Interviewer: The target is a DUF2384 domain-containing protein from Colwellia: MEKKDISSNYHKLEKCCGEFFDEKEKIYFFPLIASWAGSDRQAVSWFQNEKIPALGGKTGLEICRNNQMNDFLHYIRQIEYGGFS

The starting nanobody, numbered sequentially along its chain, is: DVQLVESGGGLVQPGGSLRLSCAASGRTEGTRTMGWFRQAPGKAREFVVAINALGFTNDAVSLEGRFTISRDNAKNTVYLQINSLRPEDTAVYYCASTSTLVVRVLGNAGGADYWGQGTLVTVSS

Predicted structure:
């Protein structure tokens, strides 16, 4: 899958947070969160606005701006395979 | 392995409001998405609204936002707020759940893995 394909298929997510993730991380994260949310737009809204208690009450955007993308993706993998908190 | 218990149904007047609850117990993996269906007498069960553990929602278009779902993950409970009640909202309301976080999967009854017993809402003048 080429970089242009993931970015064009999830252009709102790319514009919102593409700078924080490499190509492999986008291929994992963008389709997953958009599917859970029901749309690219709803995923962006969540990433920007929803505070995550398990991550200190910060939004995904705040976590990534603090250079903590690995912690954020670890949380997403835990939700995918384990559960939520 | 998942039990869903609805509460909050009853008799209400047109224009009123009602809040239903659905408490889940058992395996949390089976409640990643939860939602509400309803069945009026003599009609097919229809989707109302769903919410997943991350707070994403999917609403039935025909209900035009009169039905609001919320979720308390700590209590493993979802709530259905029904506003501006109409006689045609009279139905048994069922809680349902499924193991996927894909919120739209619960958009039809075939996507549900578990069902509650139902709670009756009667709207009469």
């Amino acid at each position: 899958m080429e970089k242009k394909d993931i970015s064009s298929n999830y252009h709102k997510l790319e514009k919102c947070c593409g700078e924080f993730f490499d190509e492999k991380e986008k291929i994992y994260f963008f389709p997953l969160i958009a599917s859970w949310a029901g749309s690219d737009r709803q995923a962006v809204s969540w990433f920007q606005n929803e505070k995550i208690p398990a991550l200190g009450g910060k939004t995904g955007l705040e976590i990534c701006r603090n250079n903590q993308m690995n912690d954020f993706l670890h949380y997403i993998r835990q939700i995918e395979y384990g559960g939520f908190s | 392995d998942v039990q869903l218990v609805e509460s909050g149904g009853g008799l209400v007047q047109p224009g009123g409001s009602l809040r239903l609850s659905c408490a889940a117990s058992g395996r949390t993996e089976g409640t990643r998405t939860m939602g509400w269906f309803r069945q009026a007498p003599g009609k097919a069960r229809e989707f109302v609204v769903a919410i997943n553990a991350l707070g994403f929602t999917n609403d039935a278009v025909s209900l035009e936002g009169r039905f609001t779902i919320s979720r308390d993950n700590a209590k493993n409970t979802v709530y259905l707020q029904i506003n501006s009640l109409r006689p045609e909202d009279t139905a048994v309301y069922y809680c349902a759940s499924t193991s996927t976080l894909v919120v739209r999967v619960l958009g039809n009854a075939g996507g549900a893995d578990y069902w509650g017993q139902g709670t009756l809402v009667t709207v009469s003048s």

Designer: All structures and binding outcomes here are computed, not measured.

Interviewer: The binder's Phe56, in CDR2, rests against target Ile33, Trp36, Ala37 and Trp46. Would you estimate that F56L strengthens, weakens or preserves binding?

Designer: Weakens, by this estimate. No reliable pose emerges, but leucine's shorter, branched side chain may fit this hydrophobic patch less well.

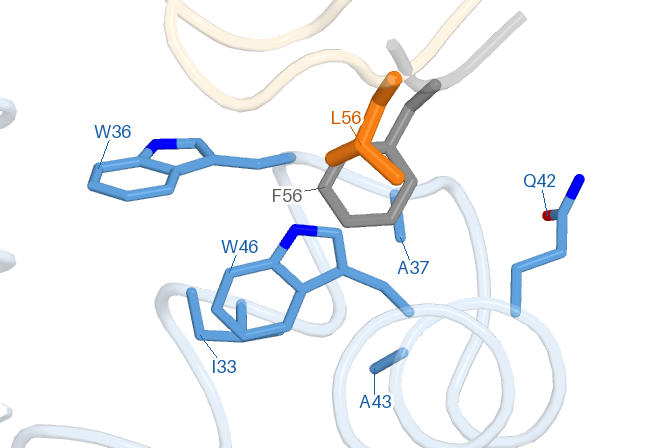
F56L, with the old side chain gray, the new one orange, and target residues including Ile33, Trp36 and Trp46 blue. In every panel, a dashed line is a polar contact in that particular model; only those that persist from model to model count as bonds in the text.

Interviewer: Nearby, binder Leu54 contacts target Trp36 and Ile79. With L54V, would the binder hold on more firmly?

Designer: No, less firmly, according to the prediction. Its placement is uncertain, though valine may lack the reach for those nonpolar partners.

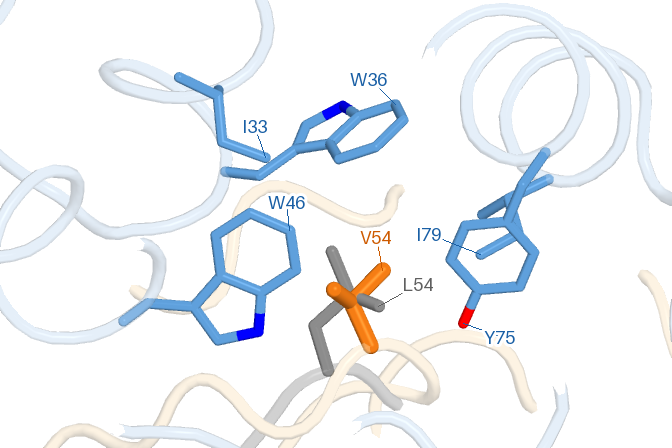
L54V beside target Trp36, Trp46, Tyr75 and Ile79.

Interviewer: What happens to binding in the F56G variant, which removes the ring lying against target Trp36 and Trp46?

Designer: It likely goes down. The new contacts are unresolved, but glycine presumably leaves the patch uncovered and loosens the loop.

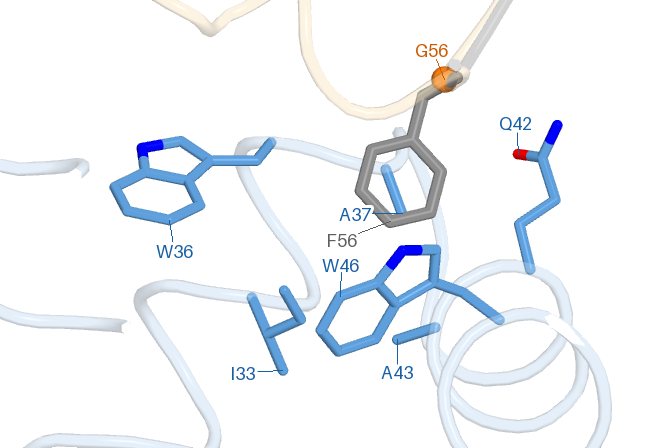
F56G overlaid on the reference pose, near target Ile33, Trp36 and Trp46.

Interviewer: Is F56V, replacing that same ring with valine, likely to harm binding?

Designer: Yes, likely harmful. Without a dependable pose, I can only infer that being hydrophobic is not enough here.

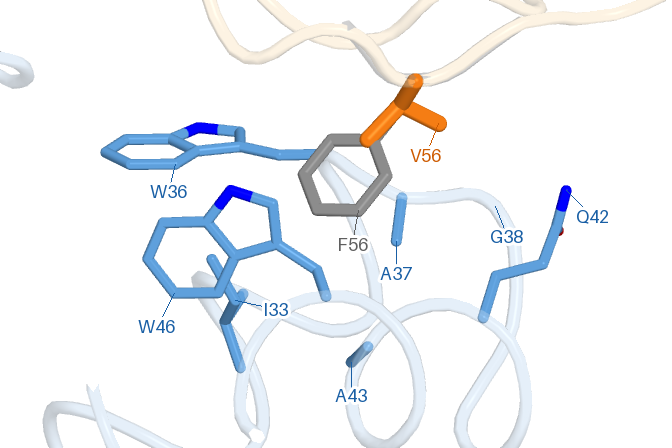
F56V overlaid on the reference pose, near target Trp36, Ala37 and Trp46.

Interviewer: In CDR3, binder Val102 only grazes target Ser35 and Trp36. Does the V102N variant hold on more tightly?

Designer: Seemingly not; its predicted grip loosens. Asparagine cannot be placed reliably, and valine's faint contacts don't explain the loss.

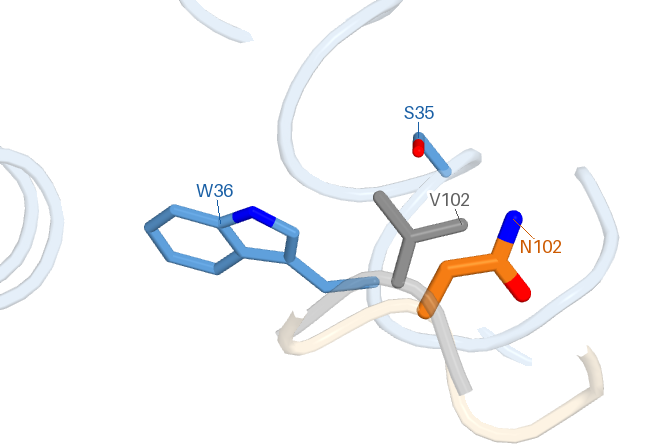
V102N beside target Ser35 and Trp36.

Interviewer: Does V102D, putting a negative charge at that glancing contact, strengthen, weaken or preserve binding?

Designer: Preserves it, by this estimate, so the starting design remains the reference. The pose is uncertain, leaving it unclear why aspartate is tolerated when the similarly sized asparagine is not.

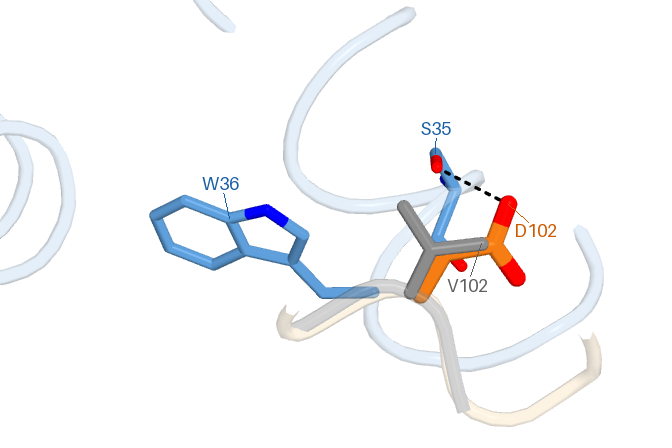
V102D beside target Ser35 and Trp36.

Interviewer: Binder Glu29, in CDR1, has no consistent target contact. Would E29P give a firmer hold?

Designer: No, a weaker one is predicted, with no trustworthy pose. Proline restricts the backbone, so it might distort the loop.

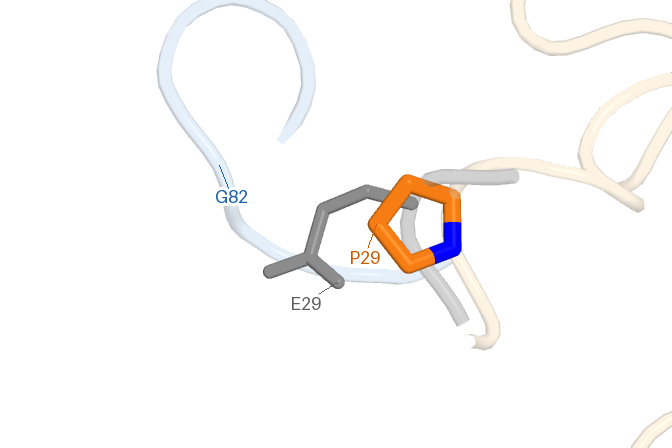
E29P shown with target Gly82.

Interviewer: Binder Asn52, in CDR2, hydrogen-bonds to the backbone of target Trp36. What happens to binding with N52I?

Designer: It likely goes down. The new arrangement is unclear, but isoleucine's side chain cannot form that bond, which may account for the drop.

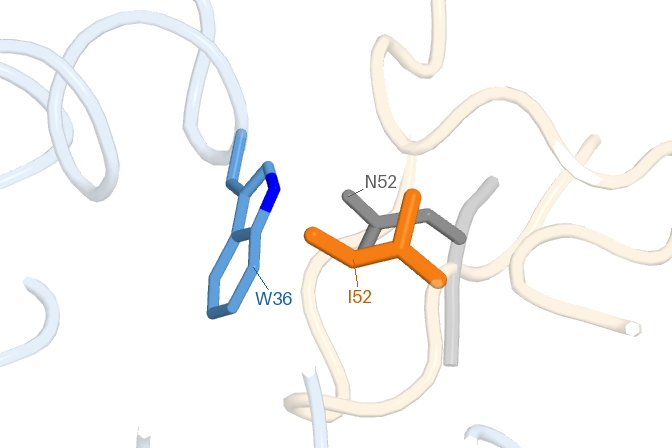
N52I beside target Trp36.

Interviewer: F56A leaves just a methyl group where the ring meets target Ile33, Trp36, Ala37 and Trp46. Is it likely to be harmful?

Designer: Yes, likely harmful. No clear binding geometry emerges; alanine is probably too small to cover that surface.

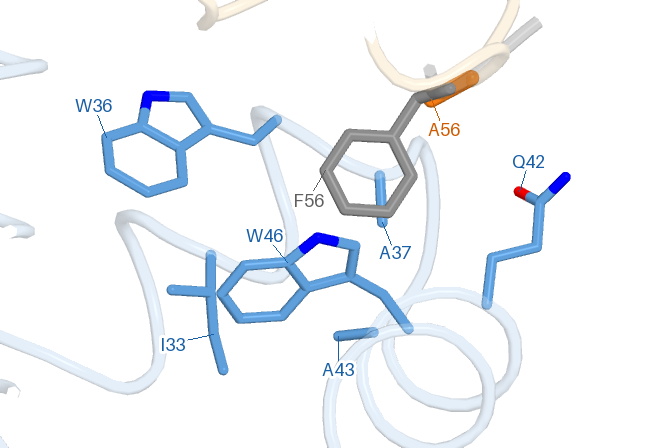
F56A near target Ile33, Trp36, Ala37 and Trp46.

Interviewer: Does F56W, offering that patch a larger ring system, hold on more tightly?

Designer: Seemingly not; its modelled grip loosens. Its contacts are uncertain, but tryptophan may be too bulky and rigid for the space.

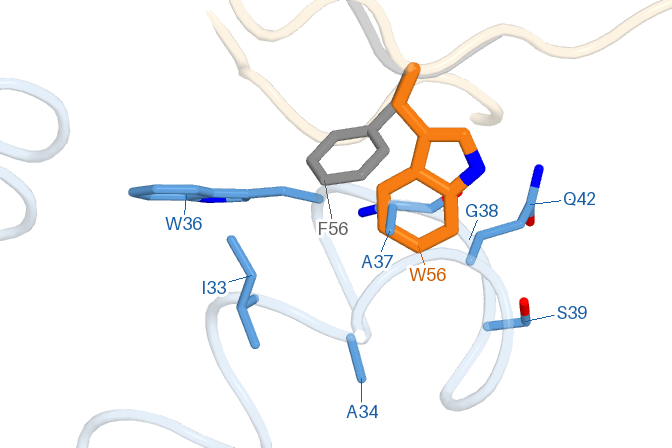
F56W overlaid on the reference pose, near target Ile33, Trp36 and Ala37.

Interviewer: F56H swaps the ring against those target tryptophans for a smaller, polar one. What is your estimate for binding?

Designer: It weakens, by this estimate. There is no convincing pose, though burying histidine's nitrogens against a nonpolar surface could be costly.

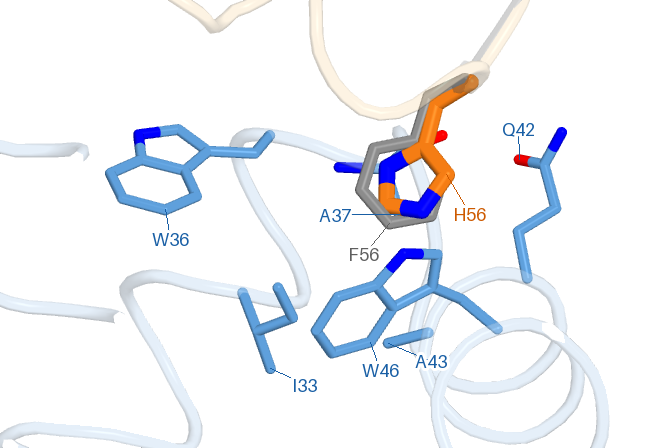
F56H overlaid on the reference pose, near target Ile33, Trp36 and Trp46.

Interviewer: With F56M replacing the ring on that patch, would the binder hold on more firmly?

Designer: Yes, far more firmly in the prediction, and this becomes the reference. Met56 touches target Ile33, Trp36, Ala37 and Trp46, just as phenylalanine does, so the partners alone don't explain the gain. I infer that a long, unbranched, flexible hydrophobic chain settles among them better than rings or shorter chains.

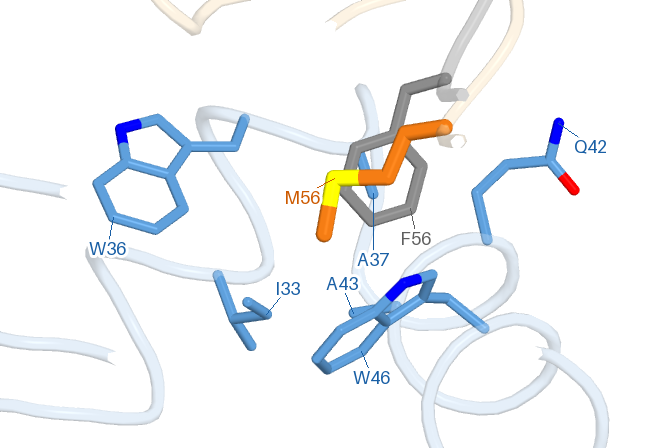
F56M near target Ile33, Trp36, Ala37 and Trp46.

Interviewer: With Met56 kept, binder Val102 still just brushes target Ser35 and Trp36. What happens to binding with V102R?

Designer: It likely stays put, and the reference keeps valine. Arginine lies more fully against both residues, but the cost of confining its long, charged side chain may cancel the benefit.

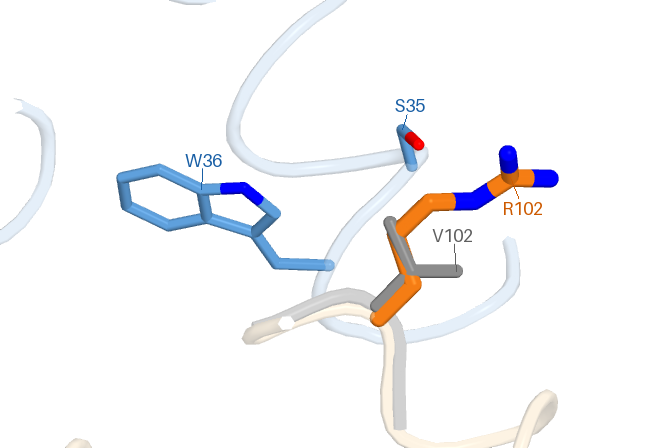
V102R beside target Ser35 and Trp36.

Interviewer: Binder Gly55, in CDR2, scarcely reaches target Glu50. Is G55R likely to harm binding?

Designer: No, likely beneficial, and the mutation joins F56M in the reference. Arg55 rests against Glu50, in a target loop, and forms a salt bridge with it. That charge pairing plausibly supplies the gain.

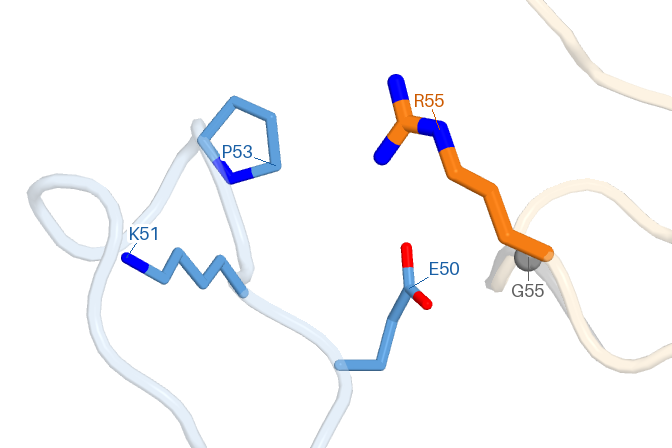
G55R near target Glu50, Lys51 and Pro53.

Interviewer: Binder Leu101, in CDR3, sits against target Trp36 and Ile79. Does the L101M variant hold on more tightly?

Designer: Seemingly yes, by the prediction, so it too is carried forward. Met101 keeps the same partners, and its flexibility may allow a closer fit to these helical residues.

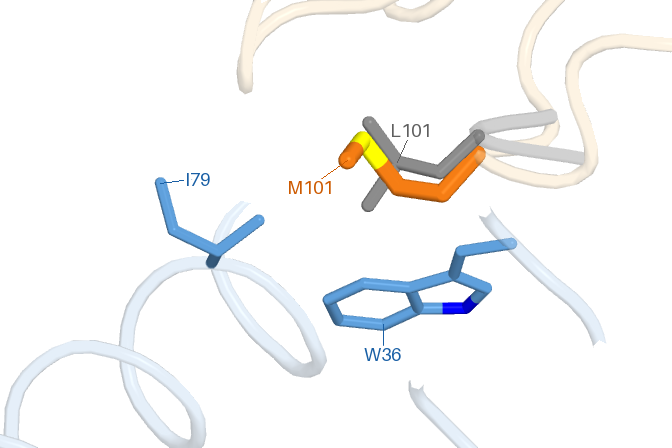
L101M beside target Trp36 and Ile79.

Interviewer: Would M101N, replacing that methionine against target Trp36 and Ile79, strengthen, weaken or preserve binding?

Designer: Weakens, by this estimate. Asn101 still meets Trp36 but loses Ile79, probably because it is too short and polar to span them.

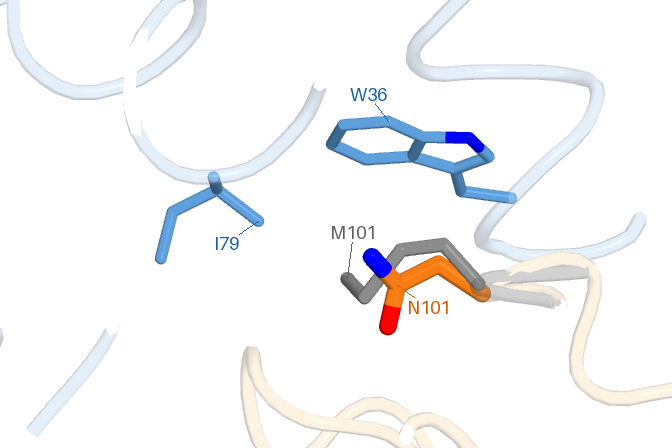
M101N beside target Trp36 and Ile79.

Interviewer: Which design comes out best overall?

Designer: F56M+G55R+L101M, which has a confidently modelled interface and is predicted to bind far better than the start: DVQLVESGGGLVQPGGSLRLSCAASGRTEGTRTMGWFRQAPGKAREFVVAINALRMTNDAVSLEGRFTISRDNAKNTVYLQINSLRPEDTAVYYCASTSTMVVRVLGNAGGADYWGQGTLVTVSS

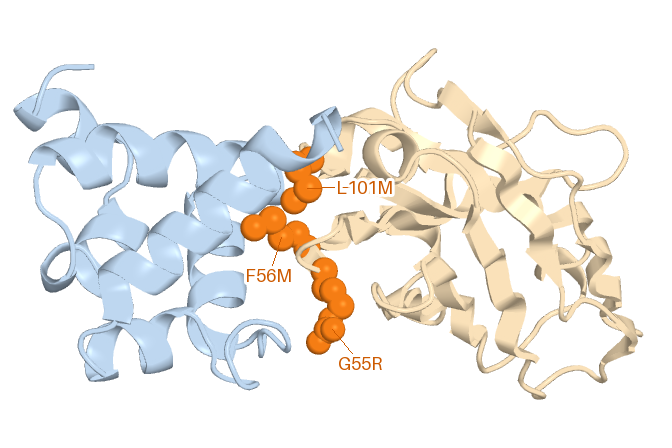
The final complex, with the target pale blue, the binder pale orange, and the side chains from F56M+G55R+L101M as orange spheres.

Interviewer: What does this target want from a binder?

Designer: The predictions favor well-fitted hydrophobic side chains around target Trp36, Trp46 and Ile79. Methionine at binder position 56 gives the largest gain, and methionine also does best among the residues tried at 101. Position 54 favors leucine over valine; in the final model it touches target Trp36, Trp46, Tyr75 and Ile79, and its backbone hydrogen-bonds to Trp46. Beside this core, arginine is favored at binder position 55, pairing with target Glu50.

Other hydrogen bonds link binder Arg32 to the backbone of target Ile79 and Glu80, binder Val103 to target Trp36 through both backbones, and binder Arg104 to target Gln42, though no variant tests their importance.

The predictions argue against small, branched or polar residues, or tryptophan, at binder position 56, and against asparagine at 101 or 102, isoleucine at 52 and proline at 29. Neither charge tried at 102 brings a predicted gain.